# Tuning a minibinder against a cassava virus Rep domain

The target was the endonuclease domain of the replication-associated protein (Rep) from African cassava mosaic virus.

Target sequence: RIQAKNVFLTYPKCSIPKEHLLSFIQTLSLQSNPKFIKICRELHQNGEPHLHALIQFEGKITITNNRLFDCVHPSCSTSFHPNIQGAKSSSDVKSYLDKDGDTVEWGQF

Starting minibinder sequence: SSSFFAMSPEEEEAFMAANADLLEFIYERAKERGEEEVIRRYERYKETGSFADMQSVMSAFLDDDD

Computed backbone of the complex, before any changes:
């Protein structure tokens, strides 16, 4: 299980639009409310897209369900399963996500 | 407790591909800041190419306090 105020998600080979993923995260009922969400879409050298998401919560949350952030593509039935990592710091992660311009964010960092 | 959930070998390979650029970012910042433990973990990862060593680098980066 994971206990953290910040969560970093990696969705490999994922064609879900970053705006859809943002909306999806905001629908989840968790022990604390998100304070800040940032999502970056990146392309692998072979042209395959992937998504990274940083979620900063107001308080610490506990994640025991590894499927909590599984997201279904809005245009088909394909579900994408992310790697979920807890983080103590979000500042350096945000800096990494800011390096490219293909991003969306919500909230106050 | 673990900072990760288990993944299949295919999922591990995809995760490593998706995070290759992040690993280089982590290494460059670690060199700029003199973060010796992060540097050692990255160098081990470059030797082994293993998912476990990549996750070790990621954990050092993600657990760093601001």
């Amino acid at each position: 299980r994971i206990q953290a105020k910040n969560v970093f998600l990696t969705y490999p080979k994922c064609s879900i639009p970053k705006e859809h993923l943002l909306s999806f995260i905001q629908t989840l009922s968790l022990q604390s409310n998100p304070k800040f969400i940032k999502i970056c879409r990146e392309l692998h050298q072979n042209g395959e897209p992937h998504l990274h998401a940083l979620i900063q919560f107001e308080g610490k949350i506990t994640i025991t369900n590894n499927r909590l952030f599984d997201c279904v593509h809005p245009s088909c039935s394909t579900s994408f399963h992310p790697n979920i990592q807890g983080a103590k710091s979000s500042s350096d992660v945000k800096s990494y996500l800011d390096k490219d311009g293909d991003t969306v964010e919500w909230g106050q960092f | 407790s673990s900072s990760f959930f288990a993944m299949s070998p295919e999922e591990e390979e995809a995760f490593m591909a998706a995070n290759a650029d992040l690993l280089e970012f982590i290494y460059e910042r670690a060199k700029e800041r003199g973060e010796e433990e992060v540097i050692r973990r990255y160098e081990r990862y470059k030797e082994t190419g293993s998912f476990a060593d990549m996750q070790s680098v990621m954990s050092a980066f993600l657990d760093d306090d601001d």

All structures and outcomes here were computed by a predictive model, not measured in an experiment.

## The binder's tail and outlying loops

Round 1 tried D64H, and predicted affinity increased relative to the starting design. D64, in the binder's C-terminal tail, had made a backbone hydrogen bond with target S89, but it also held a negative charge near target D92. Histidine only grazed target K88, S89 and D92, so the gain probably came from relieving repulsion between the acidic side chains. This design became the parent, the best so far and the base for further substitutions.

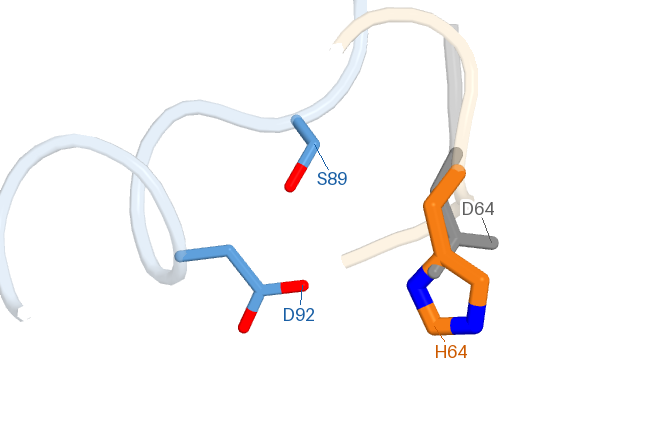
D64H beside target S89 and D92, with the old side chain in gray, the new one in orange and target residues in blue. Only one of the repeated predictions is pictured each time, with dashes for its possible hydrogen bonds; some don't hold up in repeat predictions, and the text doesn't count them.

Under S1G, in round 2, the modelled interface became neither stronger nor weaker. Neither serine nor glycine at the binder's N-terminus kept a lasting contact with the target. Some contacts shifted elsewhere, but the substitution was not kept.

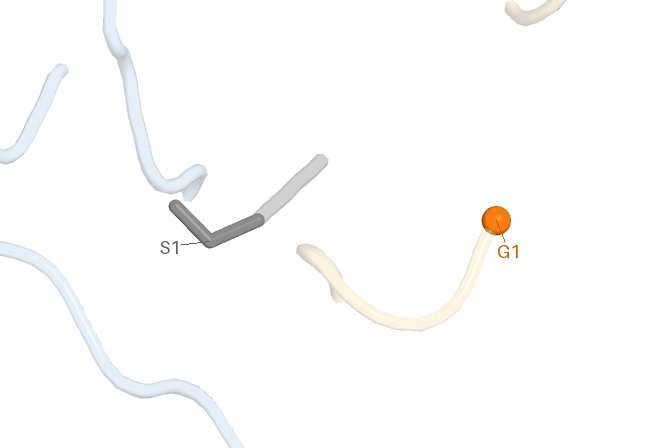
S1G, with the old binder overlaid on the new pose and no target residue near enough to draw.

In round 3, our model estimated that E35M boosted binding. This binder loop position had no consistent contact as either glutamate or methionine. Elsewhere, binder D21 settled against target Y96 and binder D66 gained a hydrogen bond to the backbone of target D92, while binder F61 left target V93. Removing a negative charge may have helped indirectly, but no local contact explained the gain. E35M joined D64H in the parent.

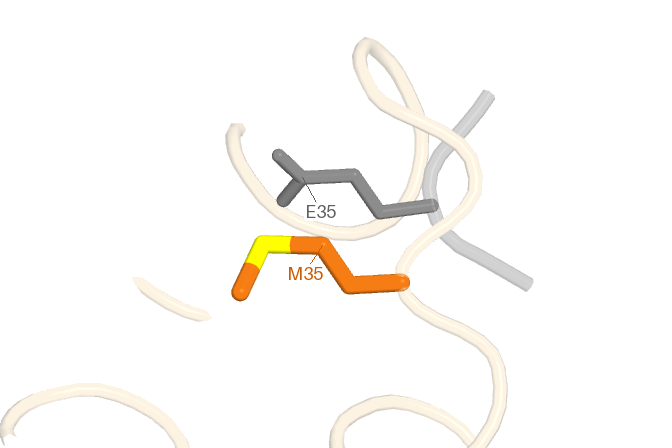
E35M, with no target residue close enough to show.

## The target's strand at N83 and helix at Y96

Round 4 tested M7Y, which kept predicted affinity about the same. In the parent, this binder loop methionine had no stable partner on the target. Tyrosine lay against target H81 and N83 and formed hydrogen bonds with N83 and the backbone of I84. However, binder F15 lost contact with target T10, binder N19 with target H52, and binder D21 with target Y96. The gains and losses may have cancelled, and M7 stayed.

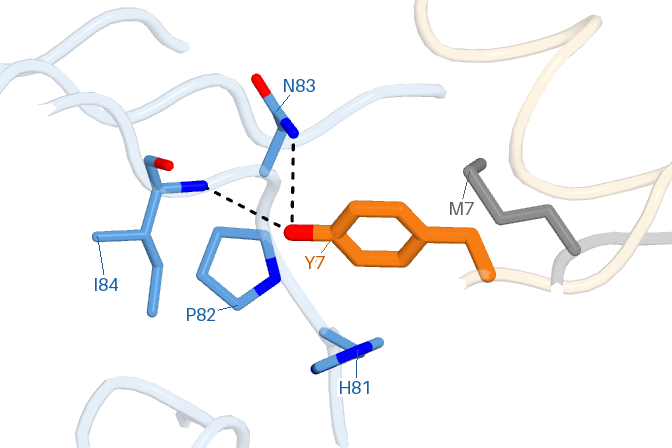
M7Y with target H81, P82, N83 and I84.

Against the parent, F25V in round 5 was predicted to make a far poorer binder. F25, on the binder's second helix, had rested against target S95 and Y96. Valine still reached Y96 and also touched target K99, but it lost S95. A small, branched side chain cannot supply the broad face of an aromatic ring, and it is less suited to a helix. Either effect could have contributed to the large drop. The parent kept F25.

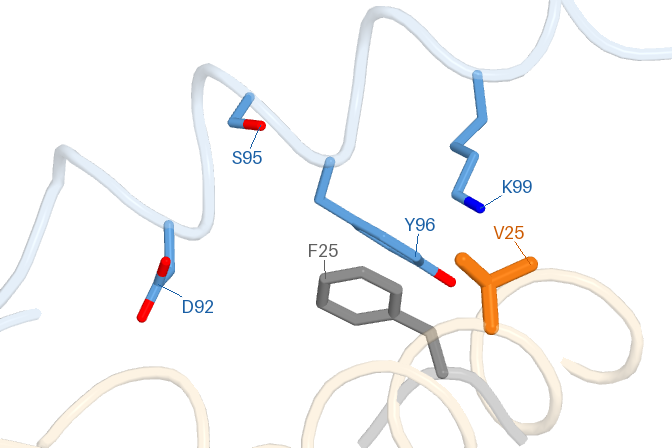
F25V with target D92, S95, Y96 and K99.

## The binder's two ends and the target's S89 loop

Following H64Q in round 6, predicted affinity decreased. In the current parent, binder H64 lay against target S89, shared a backbone hydrogen bond with it and also hydrogen-bonded to target D92. Glutamine preserved only the backbone bond. Since glutamine also lacks a negative charge, this suggested that histidine offered more than relief from repulsion, perhaps a ring that fitted against S89 while reaching D92. H64 stayed.

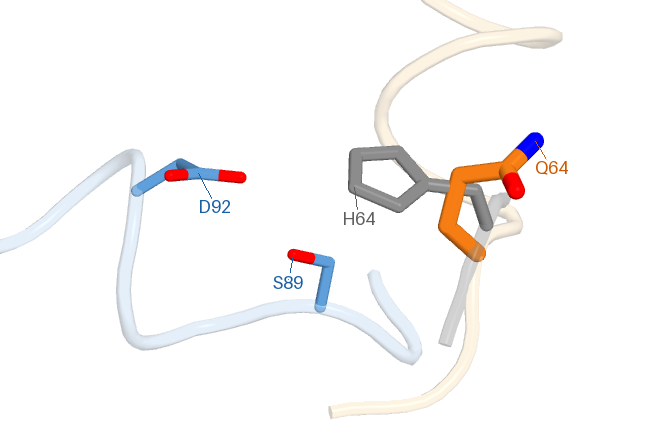
H64Q with target S89 and D92.

Round 7 returned to S1G, now on the parent carrying E35M, and the computed interface was about as strong as before. Position 1 again had no regular partner. Nearby binder S3 picked up hydrogen bonds to target N66 and R67 without apparent benefit, and the parent stood.

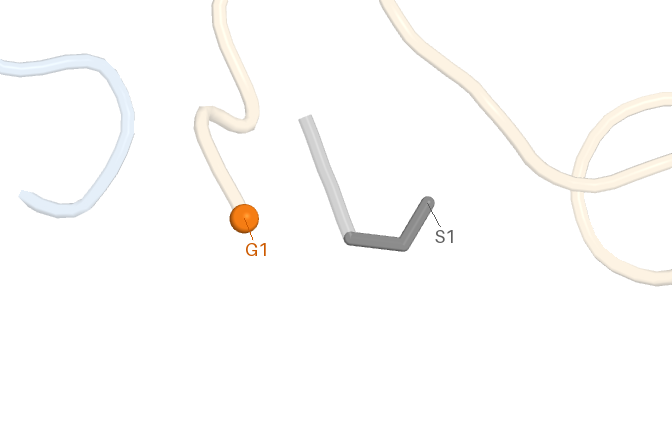
S1G, with the old binder superimposed on the new pose and no target residue within drawing range.

For round 8, our model estimated that D65Q diminished binding. Aspartate and glutamine at this tail position both only brushed target K88. Around them, binder F61, L62 and H64 lost backbone hydrogen bonds to target S89. The aspartate may have helped position the tail or weakly attracted the lysine, but its own contacts did not settle the cause. D65 was retained.

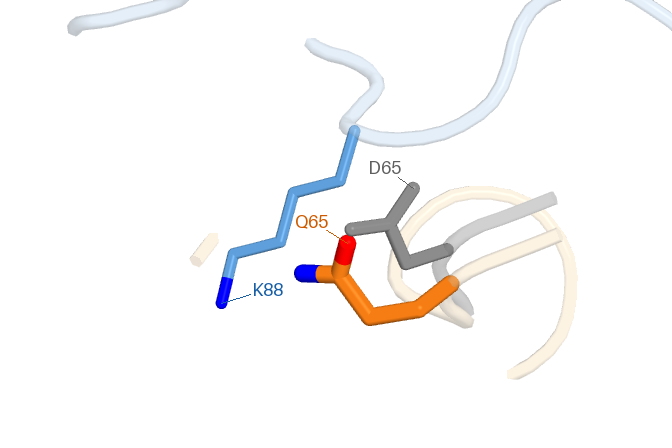
D65Q with target K88.

Round 9 brought L62F, which lowered predicted affinity. L62, on the binder's fourth helix, had nestled against target Q85 and A87 while its backbone paired with those of target K88 and S89. Phenylalanine reached further, adding target F8 and V93, but its bonding to S89 disappeared, as did the backbone bonds from binder F61 and H64 to that residue. The bulkier ring plausibly changed how this segment sat, so touching more residues did not mean a better fit. L62 stayed.

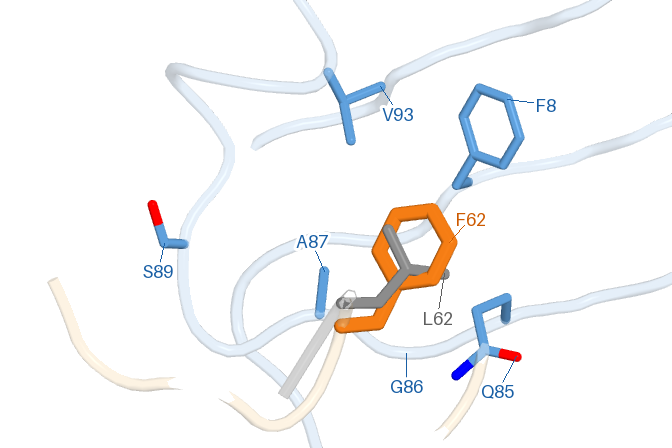
L62F with target F8, Q85, G86, A87, S89 and V93.

In round 10, A6D was predicted to make a slightly better binder than the parent. Neither residue at this position in the binder's first helix engaged the target consistently, and no contacts changed elsewhere, so the interface did not explain the small gain. Aspartate can stabilize the beginning of a helix, though that remained only a possibility here. A6D was carried forward with D64H and E35M.

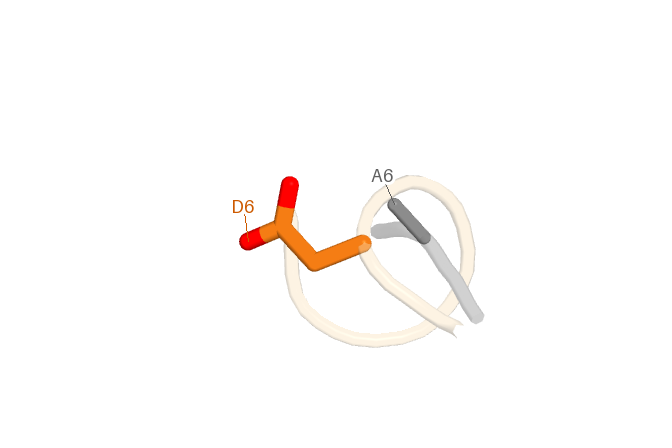
A6D, with no target residue near enough to appear.

With S3A in round 11, predicted affinity was maintained. This position, also in the first helix, had no lasting target contact with or without its hydroxyl group. Binder S1, F4 and F5 found new contacts while binder A14 lost its contact with target P12, to no net effect. S3 remained.

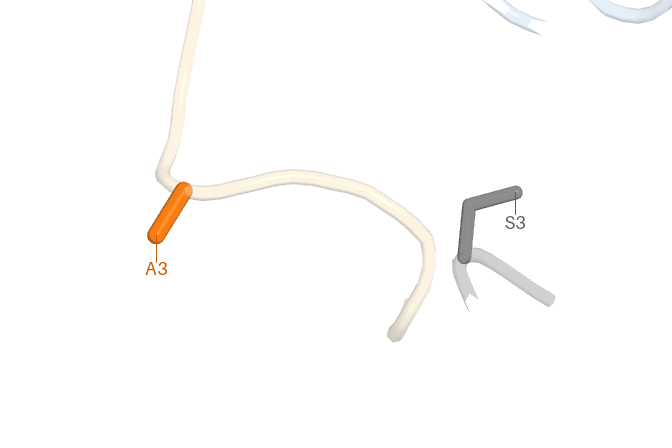
S3A, with the old binder laid over the new pose and no target residue close enough to draw.

Under S1G, tried on the updated parent in round 12, the modelled interface grew neither stronger nor weaker. Position 1 stayed disengaged, although binder S2 now met target R1 and I2. Such shifting contacts suggested a mobile N-terminus that contributed little. The substitution was set aside.

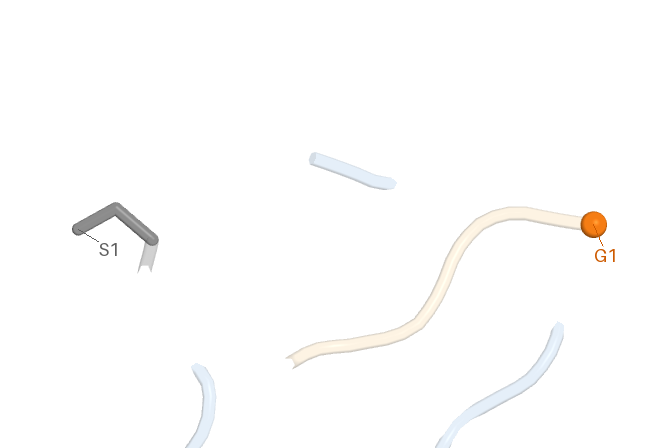
S1G, with the old binder aligned to the new pose and no target residue near enough to show.

## The target's D92 and the binder's middle helices

In round 13, our model estimated that R29T did not appreciably change binding. R29, on the binder's second helix, had formed a salt bridge with target D92, which the shorter threonine scarcely reached. That bridge appeared dispensable, perhaps because other binder residues also engaged D92. Binder F61, L62 and H64 lost backbone bonds to target S89 here too, so those losses alone could not explain the declines in rounds 8 and 9. The parent kept R29.

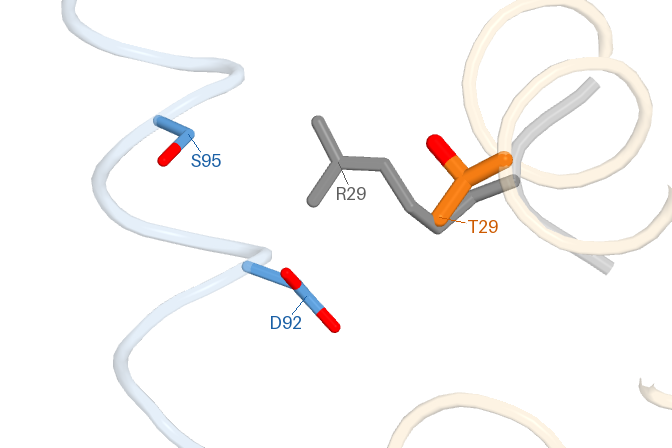
R29T with target D92 and S95.

Round 14 tried F25Y, which left predicted affinity essentially unchanged. In this parent, binder F25 contacted target D92, S95 and Y96. Tyrosine kept D92 and Y96, lost S95 and added a hydrogen bond to the D92 backbone. Meanwhile, binder R29 lost its salt bridge, and binder F61 and L62 lost backbone bonds to target S89. Both tyrosine and valine gave up S95, yet only valine fared badly, pointing to the aromatic ring as the likely requirement. F25 stayed.

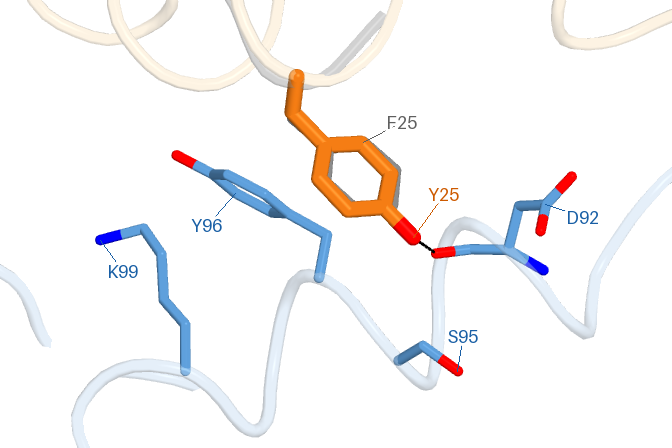
F25Y with target D92, S95, Y96 and K99.

Against the parent, E36T in round 15 was predicted to leave binding about the same. Neither side chain at this position in the binder's third helix held a target contact, although binder F5 gained contacts with target N83 and Q85. Removing a negative charge next to position 35 thus did not repeat the benefit of E35M, and the substitution was not kept.

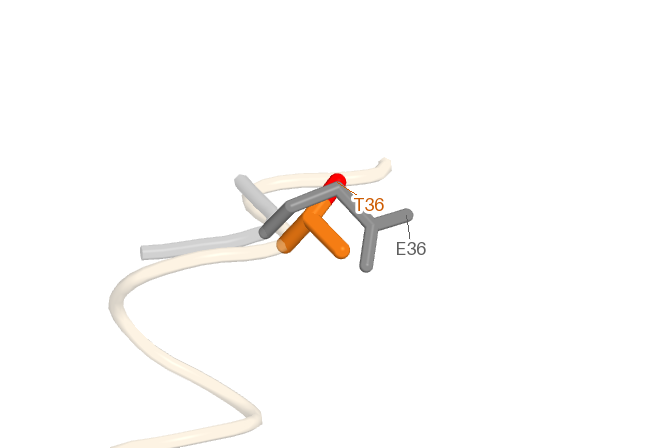
E36T, with no target residue within drawing distance.

## What this target wants from a binder

The best design combined A6D, E35M and D64H. It was predicted to bind far better than the starting design, and its interface was modelled with confidence.

Final sequence: SSSFFDMSPEEEEAFMAANADLLEFIYERAKERGMEEVIRRYERYKETGSFADMQSVMSAFLDHDD

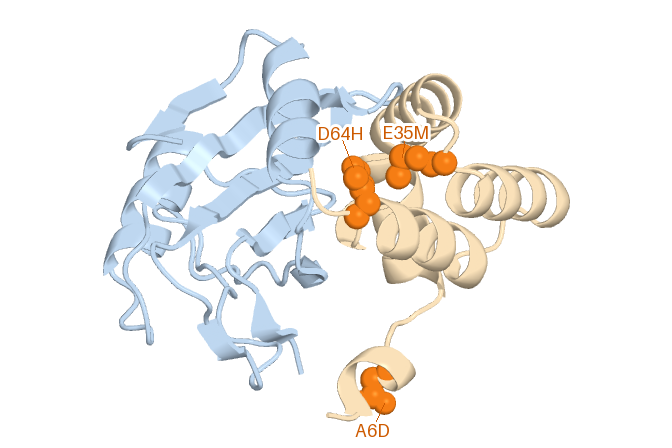
The final complex, with the target in pale blue, the binder in pale orange and the side chains from A6D, E35M and D64H as orange spheres.

The predictions favored an interface built on two binder segments. Along the second helix, binder A14, F15, A17 and A18 covered the target surface around T10, P12, H44 and H50. Binder N19 hydrogen-bonded to target T10 and H52, and binder L22 lay against target F8 and Y96. Those binder positions were never varied, so their preferences remained untested. The clearest preference was for an aromatic ring at binder position 25, either phenylalanine or tyrosine, against target Y96. Binder R29 and R33 both paired with target D92, though R29 could give way to threonine.

The other segment, the fourth helix and tail, followed the target from Q85 to D92. Here the predictions favored leucine over phenylalanine at binder position 62, histidine over aspartate or glutamine at 64, and aspartate over glutamine at 65. Away from the contacts, they favored methionine at 35 and, slightly, aspartate at 6, for reasons that stayed unclear.

The predictions argued against shrinking position 25 to valine, adding aromatic bulk at 62 or placing an acid at 64 beside target D92. They gave no support to removing acidic residues indiscriminately, or to treating extra contacts as a gain without checking what was lost elsewhere.